The target is CbiX, a bacterial cobalamin biosynthesis protein.

Target sequence: MSLPHIILAAHGSRRTESNQEVRRLAEQLGAGLDGAQVRAAFLEFEKPTIADALHACGREGAESVMVVPYFLTAGRHVTHDLPAVIAETMQKHPQVKVRLLPHLGAFTDLSQLLLGRLFTTLGTPQTRQFALR

Starting nanobody, numbered sequentially along the chain: QVQLQESGGGLVQAGGSLRLSCAVSGSNFRPISMDWYRQAPGKQRELVASLNYKGEEYYADSVKGRFTITRDNAKNTVYLQMNSLKPEDTAVYYCHALLALLGEDLFFQSYWGQGTQVTVSS

The predicted pose of the binder on its target:
């Protein structure tokens, strides 16, 4: 079985450094997934667009694509724009299966991640055990 | 558990009409597009008509003005009304659906029906 293609989907920014943070995260994810193809892609202001990345996956013969929304909250981009771009683009690549993950704020362990950071900043060893789960 | 079930094919004389139906069974999905393809013997499968979730319609040039795609959202069923049929419309007609499966993730996947034969005699 081939590894899925992964699209790290972000809003995009006119500020280049912001987009480079997303690209760097995509590289780190690819390295952590044993060299899986992880692409950064953007809704606005930066290339490739989400549609461009999905088209590239289709042209490369991908069987499946996983889209990871790099958004903290479920605003219009998460609830409408990403699903819409995927729906429109997949009409051109119906052979590809696309899984759209929840946004970061929907992960049940986000609060545990933030608590871990807060407890580390507060500096007591007893509170670190809370974050290890 | 999603299944597509086609019906309405058959033999008809040139100039006649047929209405094809494709029902999508199952739960926890949203249709993204519902499409009709056809494949004549020795030819590649071709898109005939499409209807997406925004209500946008597409028709192949060979069927424009003769075929109409509609849907009944309450029944998750798409129809292809085929009028003024010609012998060159003879083919197996396939229903195809691109669905978004609902769950923690949103999963976009296509499904095909088994096909229904349409034969237009001269």
């Amino acid at each position: 079985m081939s590894l899925p293609h992964i699209i790290l989907a972000a809003h995009g920014s006119r500020r280049t450094e912001s987009n480079q943070e997303v690209r760097r995260l995509a590289e780190q994810l690819g390295a952590g997934l044993d060299g899986a193809q992880v692409r950064a892609a953007f809704l606005e202001f930066e290339k490739p667009t989400i549609a461009d990345a999905l088209h590239a996956c289709g042209r490369e013969g991908a069987e499946s694509v996983m889209v990871v929304p790099y958004f903290l909250t479920a605003g219009r981009h998460v609830t409408h724009d990403l699903p819409a771009v995927i729906a429109e683009t997949m009409q051109k690549h119906p052979q590809v299966k696309v899984r759209l993950l929840p946004h970061l704020g929907a992960f049940t362990d986000l609060s545990q991640l933030l608590l871990g950071r807060l407890f580390t900043t507060l500096g007591t060893p007893q509170t670190r055990q809370f974050a290890l789960r | 558990q999603v299944q597509l079930q086609e019906s309405g094919g058959g033999l008809v004389q040139a100039g006649g009409s047929l209405r094809l139906s494709c029902a999508v069974s199952g739960s926890n999905f949203r249709p993204i597009s519902m499409d009709w393809y056809r494949q004549a013997p020795g030819k590649q499968r071709e898109l005939v008509a499409s209807l997406n979730y925004k209500g946008e319609e597409y028709y192949a040039d060979s069927v424009k003005g003769r075929f109409t795609i509609t849907r009944d959202n309450a029944k998750n069923t798409v129809y292809l009304q085929m009028n003024s049929l010609k012998p060159e419309d003879t083919a197996v007609y396939y229903c195809h659906a691109l669905l978004a499966l609902l769950g923690e993730d949103l999963f976009f996947q296509s499904y095909w029906g088994q096909g229904t034969q349409v034969t237009v005699s001269s």

Every structure and outcome here is a computed prediction, and none was measured.

## Mutant 1: F108R

The binder's F108, in CDR3, lay against the target's P83, I86, A87, M90 and V98, and shared a backbone hydrogen bond with V98. With F108R, the nanobody was far less likely to bind, by the model, and could not be placed reliably. Arginine probably brought a charge into a nonpolar patch with nothing to balance it.

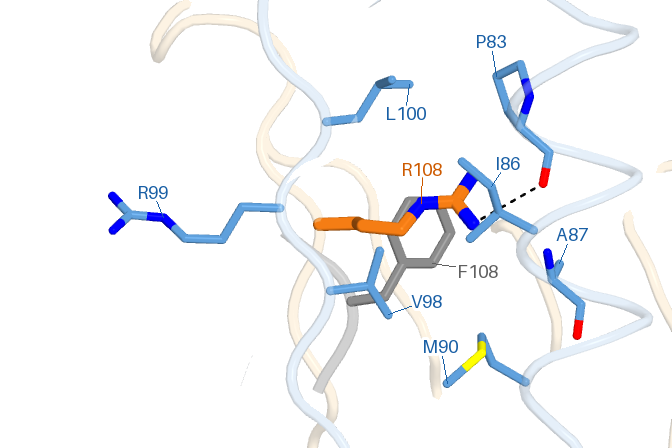
F108R near the target's P83, I86, A87, M90 and V98, with the old side chain gray, the new one orange and target residues blue. Throughout, dashed lines are the polar contacts of just the one model drawn; a bond that most other predictions lack is treated as absent in the text.

## Mutant 2: L98K

Also in CDR3, L98 rested on the target's helix at M90 and Q91. The calculation strongly disfavored L98K and found no dependable binding position. Lysine's charged tip may be costly where leucine had covered the greasy methionine.

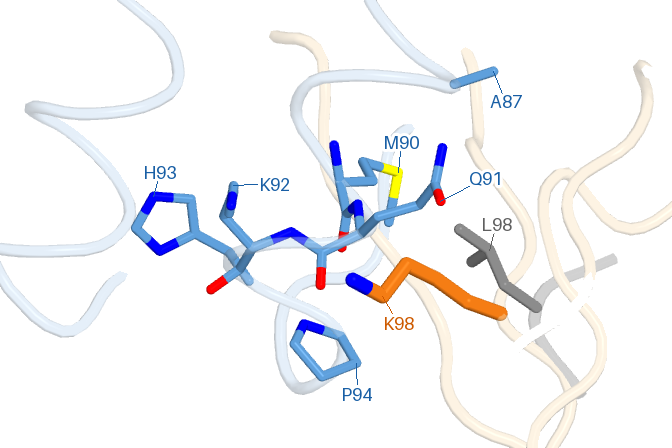
L98K, laid onto the earlier design's pose, near the target's M90 and Q91.

## Mutant 3: E104I + F107Q

The binder's E104 only grazed the target's P102, while F107 lay along the target strand at K97, V98 and R99. This pair was far less likely to bind, by the model, and its placement became uncertain. Losing a nonpolar cover over the strand could explain that, though the swaps were not separated.

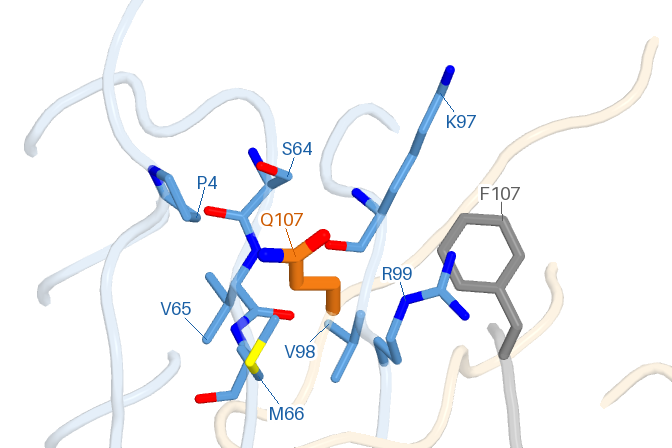
F107Q, laid onto the earlier design's pose, beside the target's K97, V98 and R99.

## Mutant 4: E57I + S110G

E57, in CDR2, had no lasting contact with the target, and S110, in CDR3, hydrogen-bonded to the backbone of the target's P94. The calculation favored this mutant, which became the current lead, carrying both swaps forward. I57 made no stable contact either, and G110 merely brushed P94. With a hydrogen bond gone, the contacts do not explain the gain.

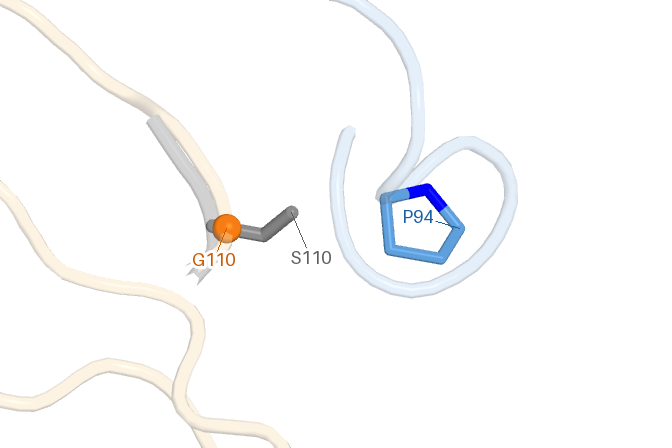
S110G next to the target's P94.

## Mutant 5: I32N

In CDR1, I32 sat against the target's A87 and Q91. I32N left the nanobody much less likely to bind, by the model. No trustworthy complex emerged, perhaps because asparagine is a poor partner for the methyl group of A87.

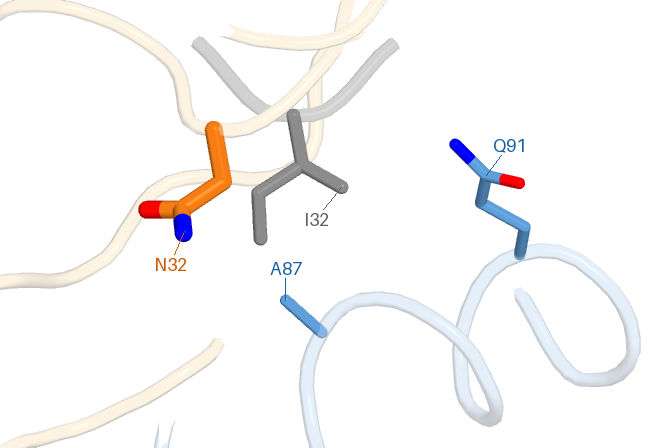
I32N beside the target's A87 and Q91.

## Mutant 6: F107I

In the current lead, the binder's F107 leaned on the target's R99. F107I was favored by the calculation and joined the earlier swaps in a new lead. Isoleucine touched both K97 and R99. Its branched side chain suits an extended backbone and may nestle better between the hydrocarbon stems of these charged residues.

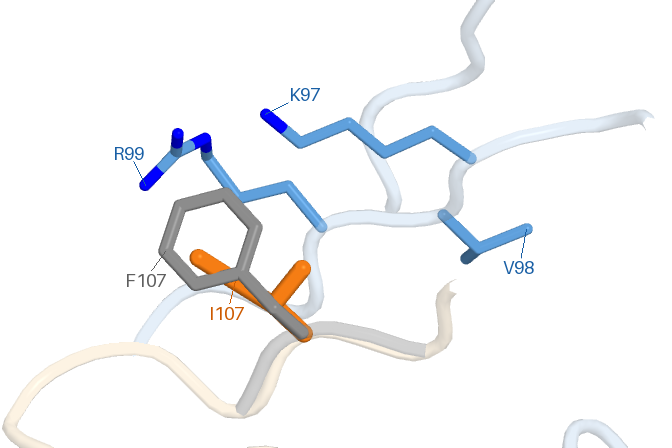
F107I against the target's K97, V98 and R99.

## Mutant 7: Y53L + G110S

Y53, in CDR2, hydrogen-bonded to the target's E88, and G110 skimmed the target's P94. Together the swaps made binding less likely, by the model. S110 regained its bond to the P94 backbone and the binder's S33 settled against the target's Q91, but L53 lost contact and the binder's N52 gave up its hydrogen bond to Q91. Weaker polar contacts with the helix are a plausible cause, though either swap could have contributed.

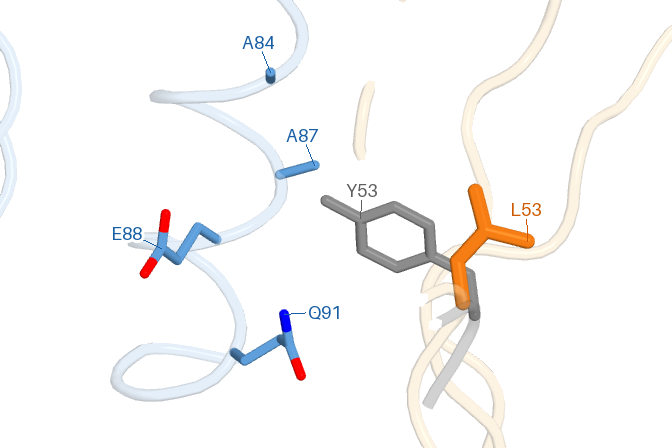
Y53L near the target's A84, A87, E88 and Q91.

## Mutant 8: K54N + L106W + G110V

The binder's K54 formed a salt bridge with the target's E88. L106 touched the target's P83 and L100, with a backbone hydrogen bond to L100, and G110 lightly met P94. The combination was heavily disfavored by the calculation.

N54 made no lasting contact, and Y53 lost its bond to E88 too. W106 kept P83 and the backbone bond but no longer nestled against L100. V110 rested on P94, while the binder's H96 left it. Losing the hold on E88 probably mattered, but the swaps cannot be judged individually.

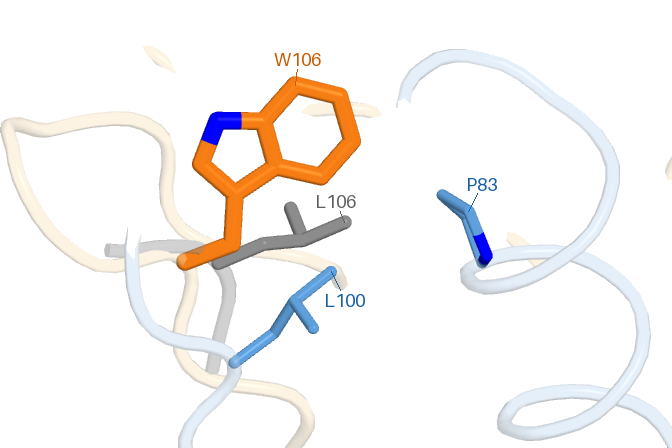
L106W beside the target's P83 and L100.

## Mutant 9: F108W

The current lead's F108 contacted the target's P83, I86, A87 and V98 and kept its backbone bond to V98. By the model, F108W was far less likely to bind, and its position on the target was unresolved. Since arginine had also fared badly, this site seems to care about shape as well as nonpolar character. The larger ring may simply not fit.

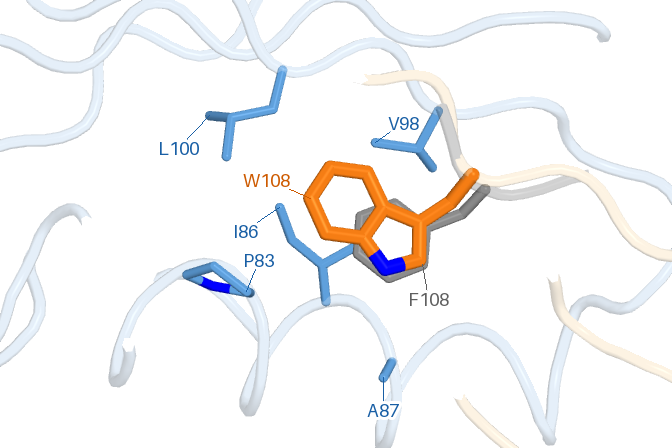
F108W among the target's P83, I86, A87, V98 and L100.

## Mutant 10: N52D + I107V + G110L

The binder's N52 touched and hydrogen-bonded to the target's Q91, I107 spanned K97 and R99, and G110 grazed P94. The calculation came down strongly against these swaps and gave no reliable complex. Aspartate adds negative charge near a helix bearing E88, valine covers less surface, and leucine adds bulk. Any of these might have been responsible.

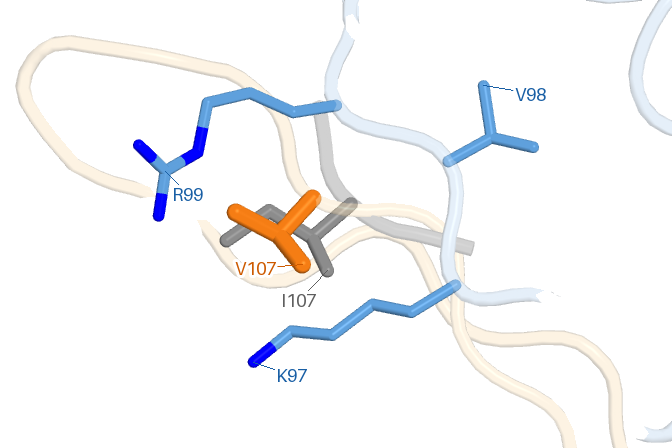
I107V by the target's K97, V98 and R99.

## Mutant 11: E104P

The binder's E104 made only glancing contact with the target's P102. E104P was about as likely to bind as the current lead, by the model, and was not kept. Proline touched P102 just as lightly, suggesting that this position contributed little directly.

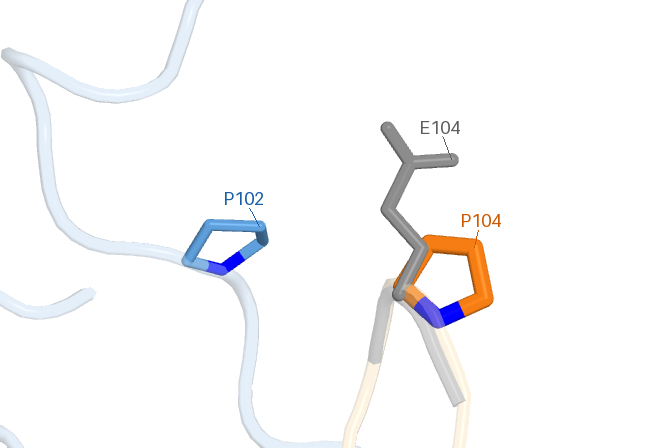
E104P next to the target's P102.

## Mutant 12: N52T + I107F

N52 supplied a hydrogen bond to the target's Q91, and I107 lay against the target's K97 and R99. This mutant was sharply disfavored by the calculation. T52 still touched Q91 but without the bond, Y53 lost its bond to E88, and F107 reached only R99, although F108 picked up the target's M90. Undoing the earlier gain at 107 probably hurt, and the weakened CDR2 contacts may have added to the damage.

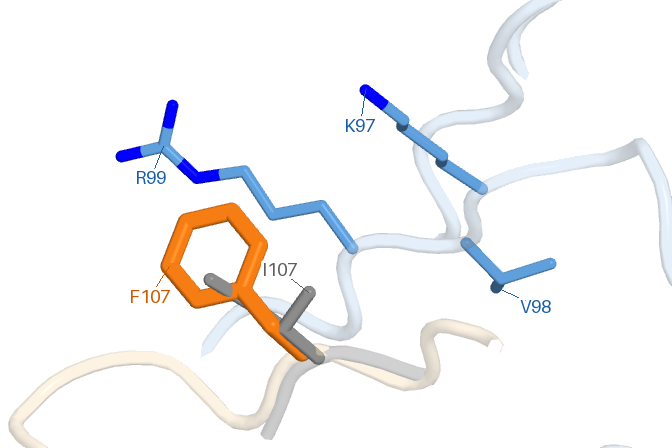
I107F alongside the target's K97, V98 and R99.

## Mutant 13: N28S + A100M + E104P

Neither N28 in CDR1 nor A100 in CDR3 had a stable contact with the target, and E104 brushed its P102. The trio was more likely to bind, by the model, and all three swaps passed into the new lead.

S28 stayed out of contact, M100 just reached the target's P83, and P104 still grazed P102. The binder's E56 no longer sat near the like-charged target E88, which may have eased repulsion, while H96 lost contact with P94. E104P alone had changed little, so the gain probably involved the other swaps or the combination.

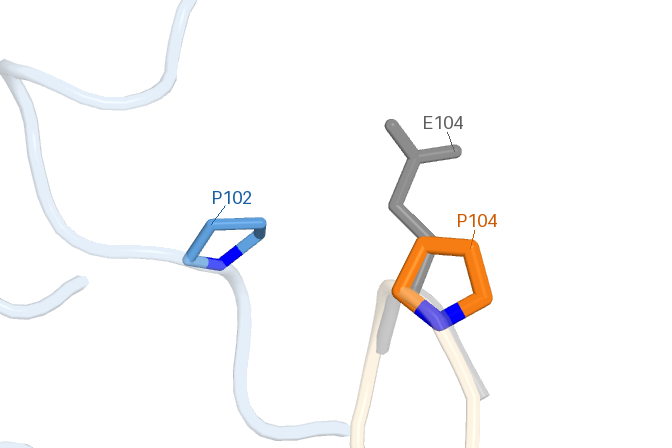
E104P beside the target's P102.

## Mutant 14: S33G + Y53K

The binder's S33 lightly touched the target's Q91, while Y53 lay against E88 and hydrogen-bonded to it. The calculation disfavored the pair. Neither new residue held a contact, and N52 lost its bond to Q91. Lysine formed no salt bridge with E88, so opposite charge alone apparently could not replace the tyrosine, though glycine may also have loosened CDR1.

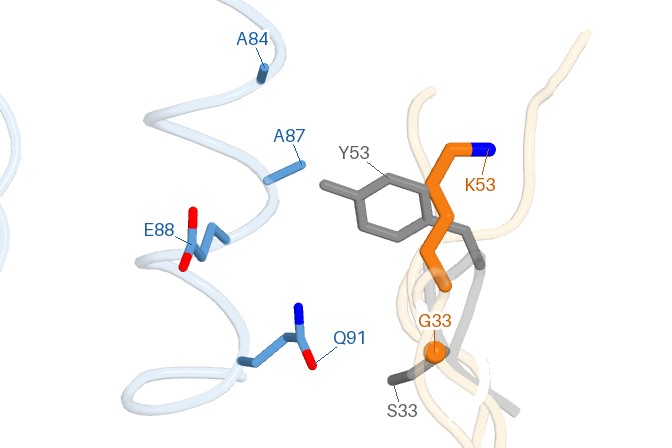
Y53K and S33G near the target's A87, E88 and Q91.

## Mutant 15: S33W

This swap changed only S33, with its faint contact to the target's Q91. Binding became far less likely, by the model. W33 pressed against Q91, but the binder's I32 lost that contact, and both the N52 bond to Q91 and the Y53 bond to E88 disappeared. The bulky ring seems to have crowded out its neighbors.

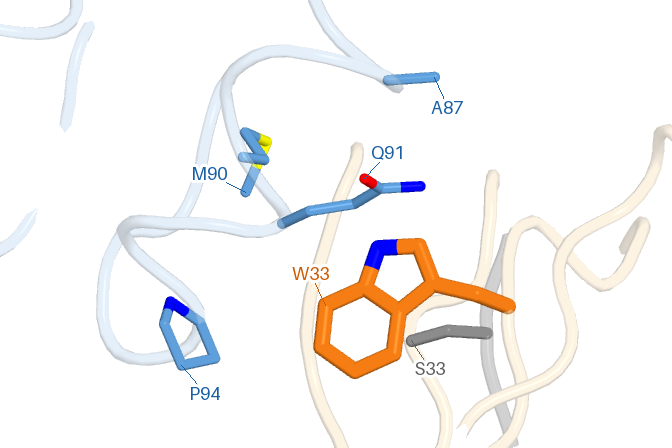
S33W near the target's A87, M90, Q91 and P94.

## Mutant 16: L98F

The binder's L98 covered the target's M90 and Q91. The calculation neither favored nor disfavored L98F appreciably, so leucine stayed. F98 kept those contacts and added P94, which H96 also touched again. The site appears to accept a larger nonpolar residue, unlike the charged lysine, without rewarding the extra contact.

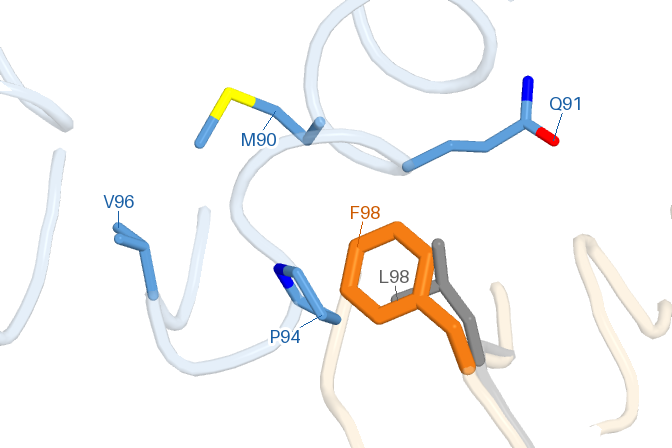
L98F against the target's M90, Q91 and P94.

## Mutant 17: S33N

S33 still only skimmed the target's Q91 in the current lead. S33N left the likelihood of binding about unchanged, by the model, and was not carried forward. Asparagine made fuller contact with Q91 and was presumably small enough to avoid the disruption seen with tryptophan.

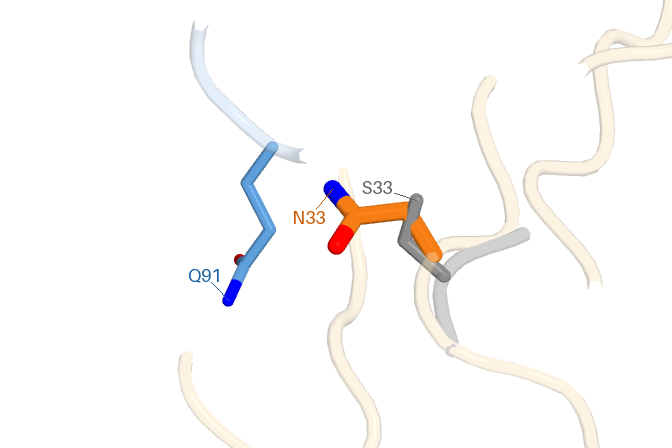
S33N next to the target's Q91.

## What this target wants

The best design overall was mutant 13, carrying N28S + E57I + A100M + E104P + F107I + S110G. It was far more likely to bind than the start, by the model, and its interface was predicted with confidence.

Final sequence: QVQLQESGGGLVQAGGSLRLSCAVSGSSFRPISMDWYRQAPGKQRELVASLNYKGEIYYADSVKGRFTITRDNAKNTVYLQMNSLKPEDTAVYYCHALLMLLGPDLIFQGYWGQGTQVTVSS

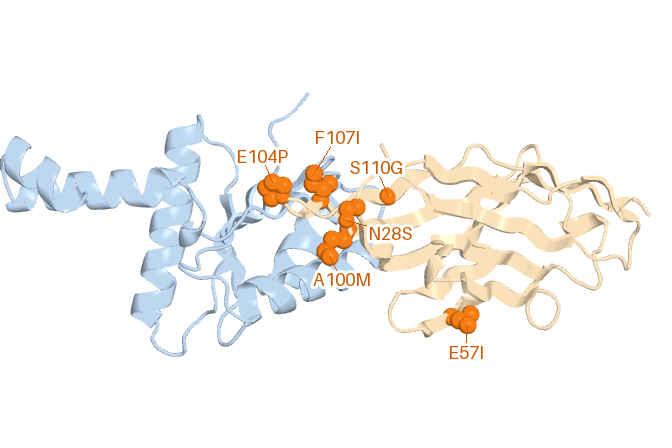
The whole final complex, with the target pale blue, the binder pale orange and side chains that differ from the start as orange spheres.

The predictions favor a CDR3 that runs along the target's K97 to L100 strand, held by backbone hydrogen bonds from the binder's L106 and F108. Phenylalanine suits position 108, filling the nonpolar patch between strand and helix, and isoleucine is preferred to phenylalanine at 107, across the target's K97 and R99. The binder's D105 salt bridge to R99 and Q109 contact with K97 persisted, but were never tested.

Along the target's helix, the predictions favor nonpolar binder residues at 32 and 98: isoleucine against A87, and leucine or phenylalanine against M90. They also favor keeping N52 bonded to the target's Q91, and Y53 and K54 paired with its E88, although these were only changed alongside other swaps. Position 33 tolerates a small polar side chain, and 104 takes glutamate or proline.

The swaps to avoid, by the model, are charged residues at 98 or 108, asparagine at 32, and tryptophan at 33 or 108. A new contact was no guarantee of a predicted gain, especially when it displaced the hydrogen bonds to the target's E88 and Q91.